Changes to an antibody Fv against a NUDIX domain-containing protein

The target was a NUDIX domain-containing protein from Pseudomonadales: MNSRYFLATLFPLVLVACQHTPSDCGELPDDVHVGNAGCMIIHDQKVLMVQQRVSGKWSLPGGTAESGERAACTAQRETREETGLEVSLKHKILTLQNGFHLYRCAAESIDDAGSVDRLEIADWKFFDDRERKDIPWRFEAQRELIDRLVREQLQLDNEVSGHP

The starting Fv, with each chain numbered sequentially: VH: EVKLVESGGGLVKPGGSLKLSCAASGFEFDRYRMSWVRQTADKRLEWVASIISRIHPYYSGSVKGRFTISRDIARNILYLQMSSLRSEDTAMYYCARAGRRGVPFQYWGQGTLVTVSA VL: DVVVTQTPLSLPVSLGDQASISCRSSQSSLHSNGPTFTEWYLQKPGQSPKLLIYKNSERDSGVPDRFSGSGSGTDFTLKISRVEAEDLGVYYCFQLLISRMTFGGGTKLEIK

All structures and binding effects described here were predicted by computation, and none was measured in a laboratory.

1. VH H56V, R100P and V103E together greatly reduced predicted binding. VH H56 in CDR-H2 and V103 in CDR-H3 had made no lasting contact, while VH R100 had brushed target I110, D111 and A113 to S115. The variant could not be placed reliably on the target, so no new contacts explained the loss.

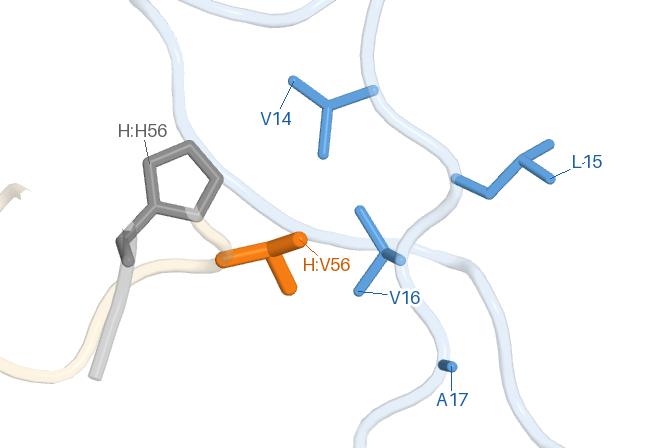
VH H56V is shown with target V14 to A17, with the old side chain gray, the new one orange and target residues blue. In every panel, a dashed line is a polar contact in that particular model; the text follows the consensus of the predictions, so the two can differ.

2. VH G102N alone was disfavored by the calculation. This CDR-H3 glycine had used its backbone to hydrogen-bond with target R53 and A122. Asparagine instead bonded to the backbone of target I121 and lay against I121 and A122, apparently a poor exchange in this setting.

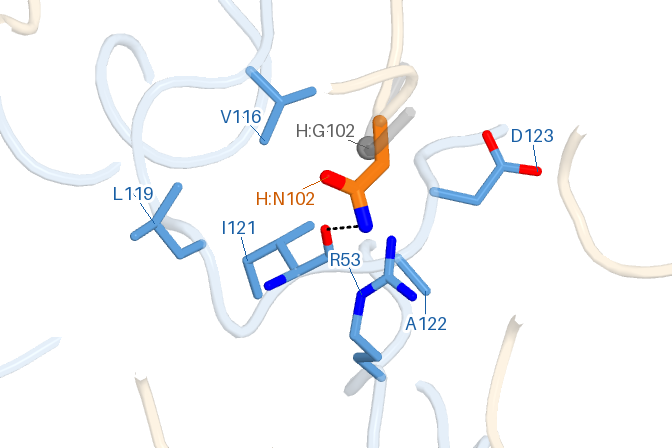
VH G102N is shown with target R53, V116, L119 and I121 to D123.

3. With VH S53K, VH A98H and VL F37N, the modelled interface deteriorated. The Fv bound in a different pose, where the lysine formed a salt bridge with target E120 and the histidine met target L119. VL F37 in CDR-L1 had covered target Q51, R53, G56 and A122, whereas asparagine touched only R118. The new contacts may not have repaid the loss of that aromatic packing.

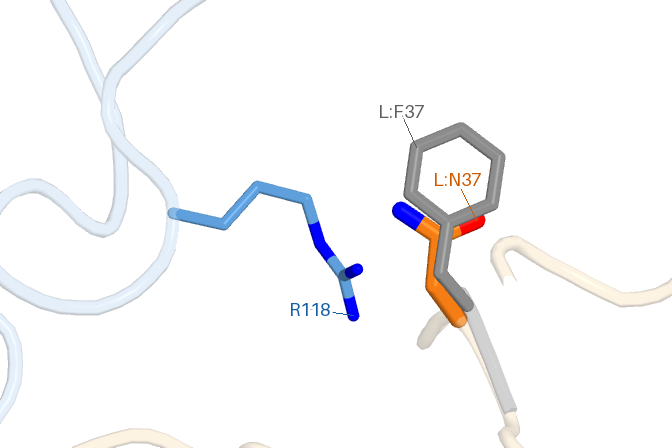
VL F37N is shown with target R118, with the old binder superimposed on the new pose.

4. VH G102N, now joined by VL G34A and I98P, was expected to enhance affinity, and this became the working design. The pose shifted, and VH N102 rested against target V116 while bonding to the I121 backbone. VL P98 in CDR-L3 reached target V54, where isoleucine had made no lasting contact, and VL A34 only grazed target R53 to G56. VH R31 gained a salt bridge with target D112. Since G102N alone had been disfavored, the gain presumably depended on one or both VL changes.

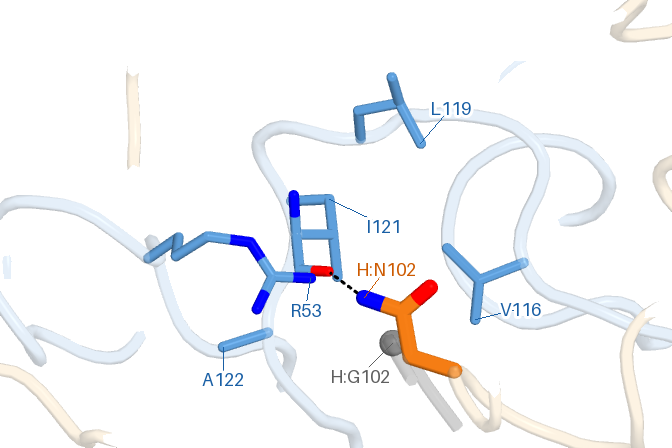
VH G102N is shown with target R53, V116, L119, I121 and A122.

5. The calculation strongly disfavored VH R31L and Y32S combined with VL M101R. VH R31 in CDR-H1 had formed salt bridges with target E86 and D112 and hydrogen bonds to the G84 and D112 backbones, which a leucine side chain cannot do. VH Y32 had made only glancing contact, and VL M101 had lain against target L119. No reliable pose emerged, and either the lost arginine or the new charge beside a hydrophobic residue could have contributed.

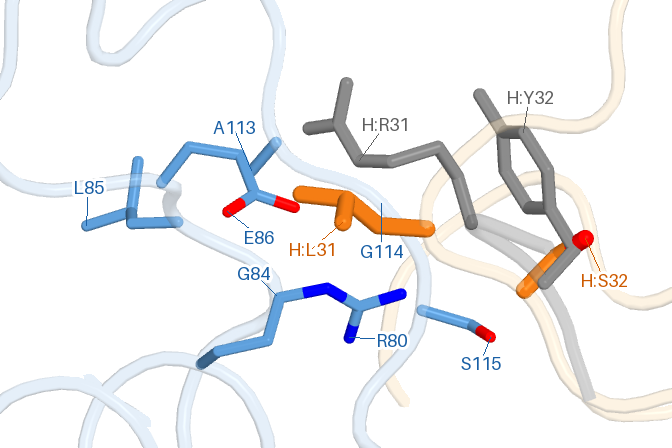
VH R31L and Y32S are superimposed on the earlier pose, with target R80, G84 to E86 and A113 to S115.

6. VH A98L with VL H31R and P98R was expected to reduce affinity sharply. VL H31 and P98 had sat against target S55 and V54, respectively, but neither arginine held a contact. VH L98 gained a backbone hydrogen bond to target S115, yet the pose shifted and VH R31 lost its salt bridge with target D112. The nearby target R53 and K57 may have made added positive charge unwelcome.

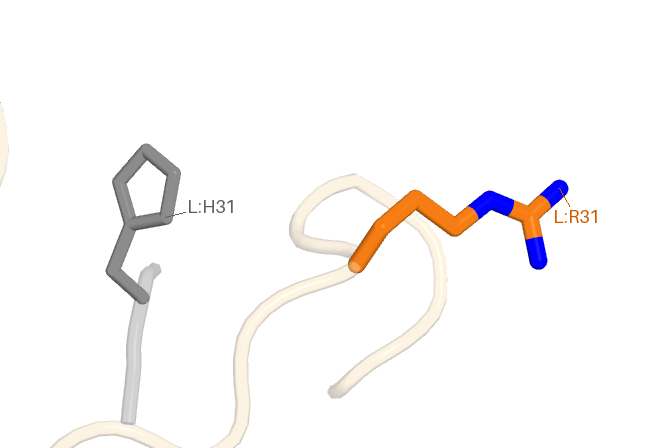
VL H31R is shown with the old binder superimposed on the new pose and no target residue near enough to draw.

7. Predicted binding was reduced by VH R54K, I55L and Y58G, all in CDR-H2. VH I55 had nestled against target E81, D117 and R118, and VH Y58 against L119, while VH R54 had only skimmed E81. None of the replacements kept a stable contact, suggesting that this loop's packing mattered.

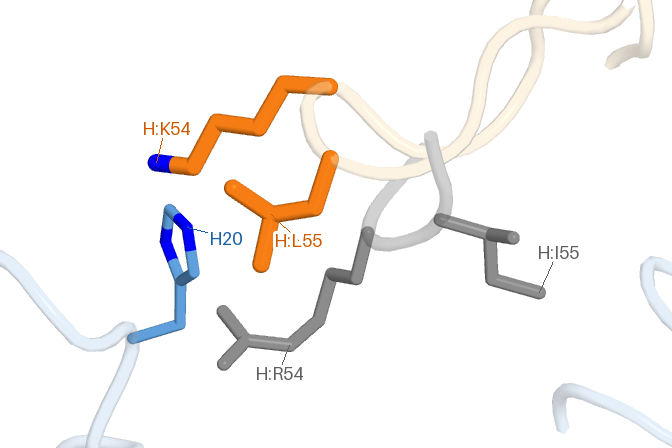
VH R54K and I55L are shown with target H20, with the old binder superimposed on the new pose.

8. The modelled interface deteriorated severely with VH R31V, VH S53A and VL L30K, and no dependable pose was found. VH S53 had made no lasting contact, and VL L30 had only brushed target V54. Losing the polar network of VH R31 was thus the likeliest cause, as valine cannot pair with acidic residues, although this change was not isolated.

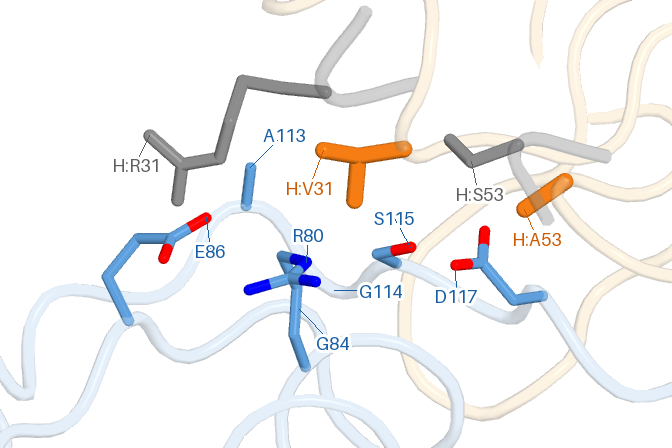
VH R31V and S53A are shown with target R80, G84, E86, A113 to S115 and D117.

9. VL P35V left predicted binding essentially unchanged. Valine kept this CDR-L1 position's contact with target Q51, added R53 and A122, and formed a backbone hydrogen bond with R53. However, VL H31 and N33 lost their packing against target S55, G56 and P136, perhaps cancelling the gain. The change was not kept.

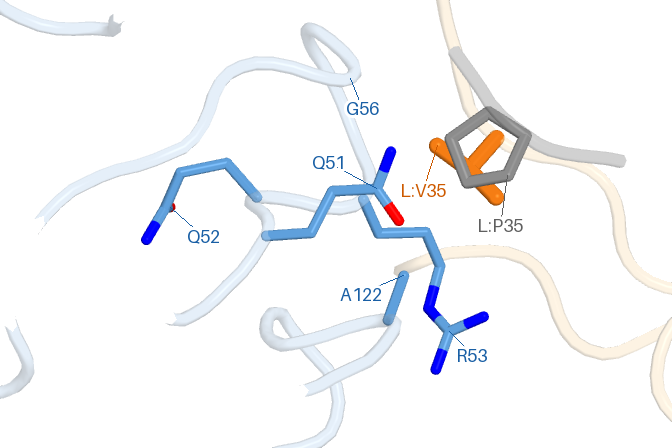
VL P35V is shown with target Q51 to R53, G56 and A122.

10. VH R33M improved predicted binding and was carried into the working design. The CDR-H1 arginine had hydrogen-bonded to the backbone of target V116 and touched L119. Methionine gave up that bond, kept the backbone bond to target S115, and lay along D117, R118 and L119. A flexible, uncharged side chain probably suited a place beside a leucine and an arginine. VH D30 also gained a salt bridge with target R80.

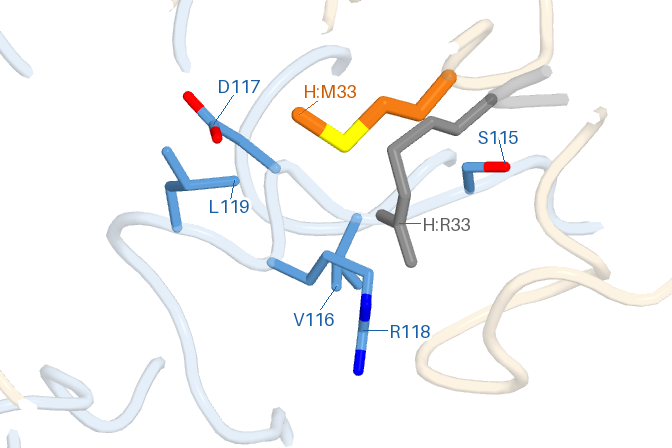
VH R33M is shown with target S115 to L119.

11. VH M34L, VH I52L and VL H31N made no appreciable difference to predicted binding and were set aside. VH position 34 stayed out of contact. VH I52 had spanned target S115 to D117, while leucine met only D117, and VL N31 lost the histidine's hydrogen bond to the target S55 backbone. These contacts seemed dispensable.

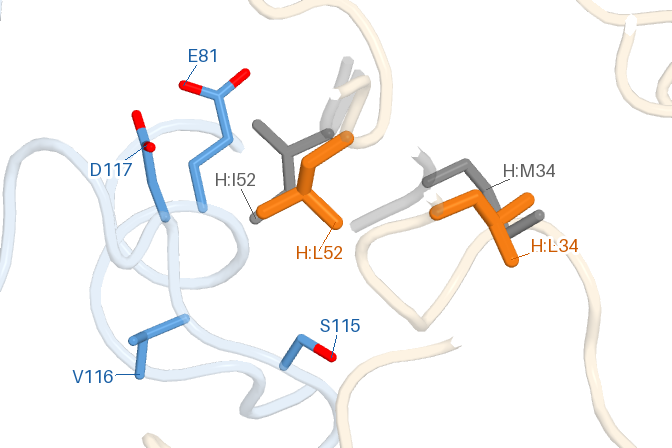
VH I52L and M34L are shown with target E81 and S115 to D117.

12. VH F105K was heavily disfavored by the calculation. This CDR-H3 phenylalanine had only grazed target R118, and lysine made no lasting contact. However, VH R100 and R101 lost hydrogen bonds to the backbones of target A113 and G114. The ring may have supported the loop from within, a role poorly filled by a charged side chain.

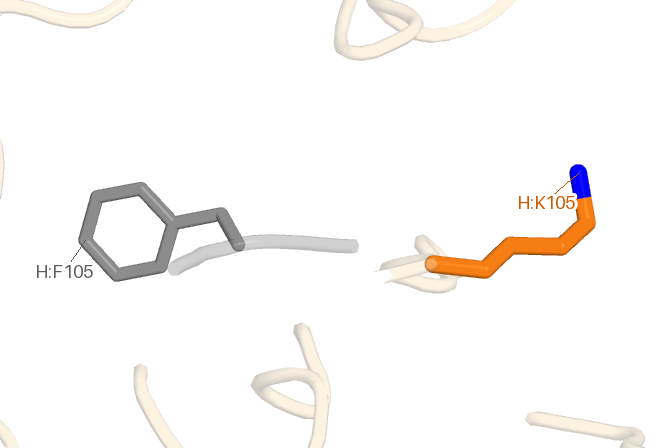
VH F105K is shown with the old binder superimposed on the new pose and no target residue near enough to draw.

13. With VL F37Y, predicted binding stayed about the same, and the working design was retained. Both rings rested against target A122, so the added hydroxyl appeared to be tolerated without benefit.

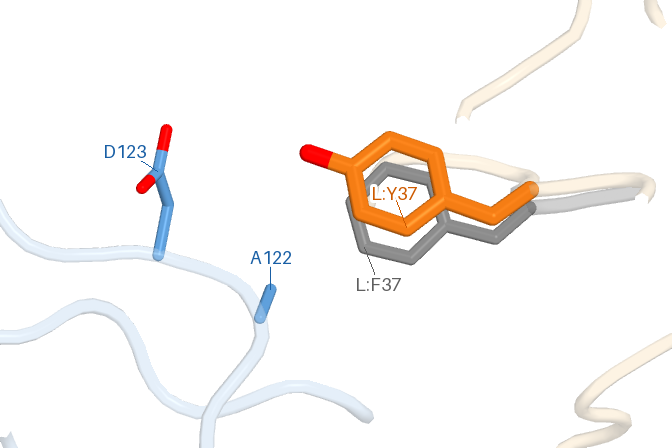
VL F37Y is shown with target A122 and D123.

14. The calculation was indifferent to VH I52L combined with VL F37Y and L96V, and they were not adopted. The tyrosine now hydrogen-bonded to target Q51. VH L52 lost contact with target V116, and the shorter VL V96 kept R53 but no longer reached R118. Small gains and losses may have balanced.

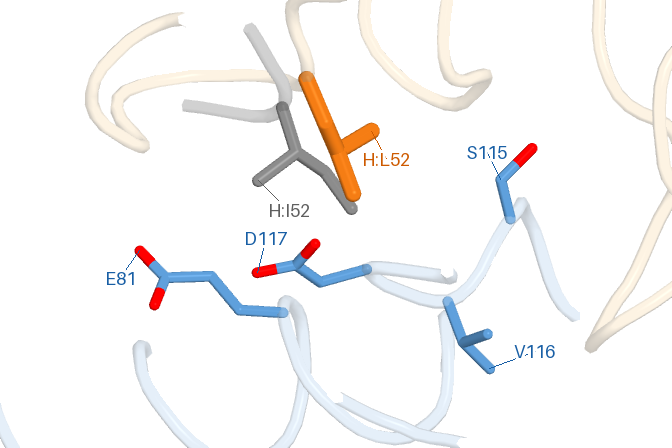
VH I52L is shown with target E81 and S115 to D117.

15. VL H31N on its own left expected affinity much as before and was not kept. Histidine had leaned on target S55 and bonded to its backbone, whereas asparagine only skimmed V54 and S55. This supported the inference that the bond contributed little.

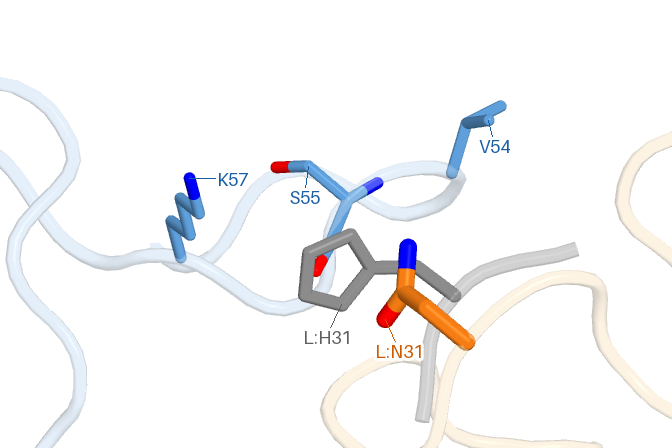
VL H31N is shown with target V54, S55 and K57.

16. VL F94L caused a large drop in predicted binding. The CDR-L3 phenylalanine had made only slight contact with target R118, and leucine held none. On the other chain, VH D30 lost its salt bridge with target R80 and VH I55 its contact with E66. Such distant effects suggested that the ring helped position the variable domains, though the contacts could not establish this.

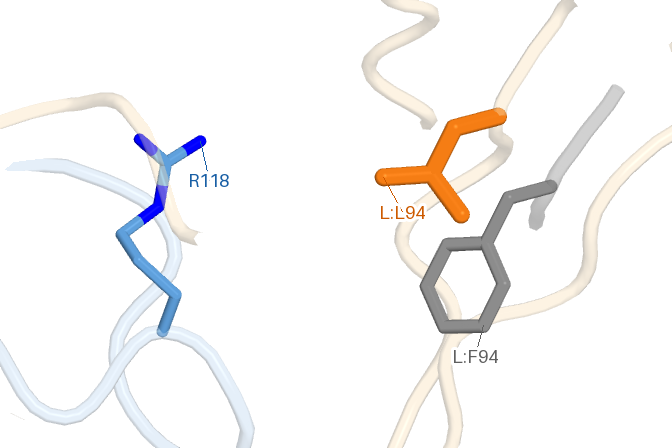
VL F94L is shown with target R118.

The best design overall was design 10, which carried VH R33M and G102N with VL G34A and I98P. Its interface was modelled with confidence, and its predicted binding was greatly improved over the start.

Its sequence was: VH: EVKLVESGGGLVKPGGSLKLSCAASGFEFDRYMMSWVRQTADKRLEWVASIISRIHPYYSGSVKGRFTISRDIARNILYLQMSSLRSEDTAMYYCARAGRRNVPFQYWGQGTLVTVSA VL: DVVVTQTPLSLPVSLGDQASISCRSSQSSLHSNAPTFTEWYLQKPGQSPKLLIYKNSERDSGVPDRFSGSGSGTDFTLKISRVEAEDLGVYYCFQLLPSRMTFGGGTKLEIK

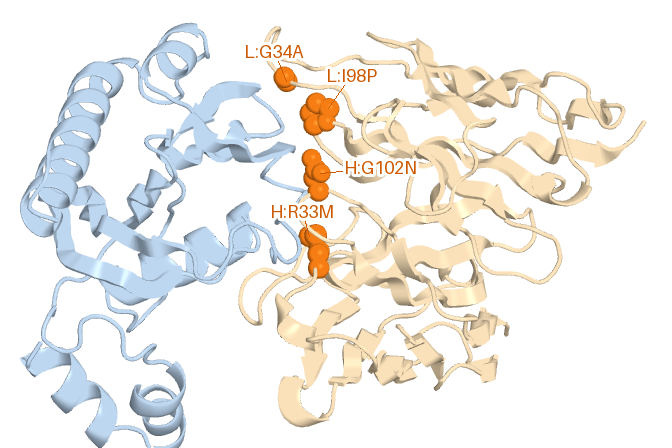
The final complex is shown with the target pale blue, the binder pale orange and the side chains that differ from the start as orange spheres.

The predictions favored a binder that gripped target D112 to W124 with complementary charges and backbone hydrogen bonds. VH R31 paired with target E86 and D112, VH R100 with D112, and VH R101 and VL K55 with D123. Acidic VH D30 and VL E39 met target R80 and R118, respectively. Around target S115 to L119, the calculation favored uncharged packing, most clearly from methionine at VH 33, supported by VH I52, VH Y58 and VL M101. VH N102 was favored only in the company of VL A34 and P98, which sat by target R53 and V54.

The predictions allowed either phenylalanine or tyrosine at VL 37 and conservative changes at VL 31, VL 35 and VH 52. They disfavored combinations that removed VH R31, stripped CDR-H2 of its packing or put arginines near target V54 and S55. They also strongly favored keeping the rings of VH F105 and VL F94, even though these hardly contacted the target.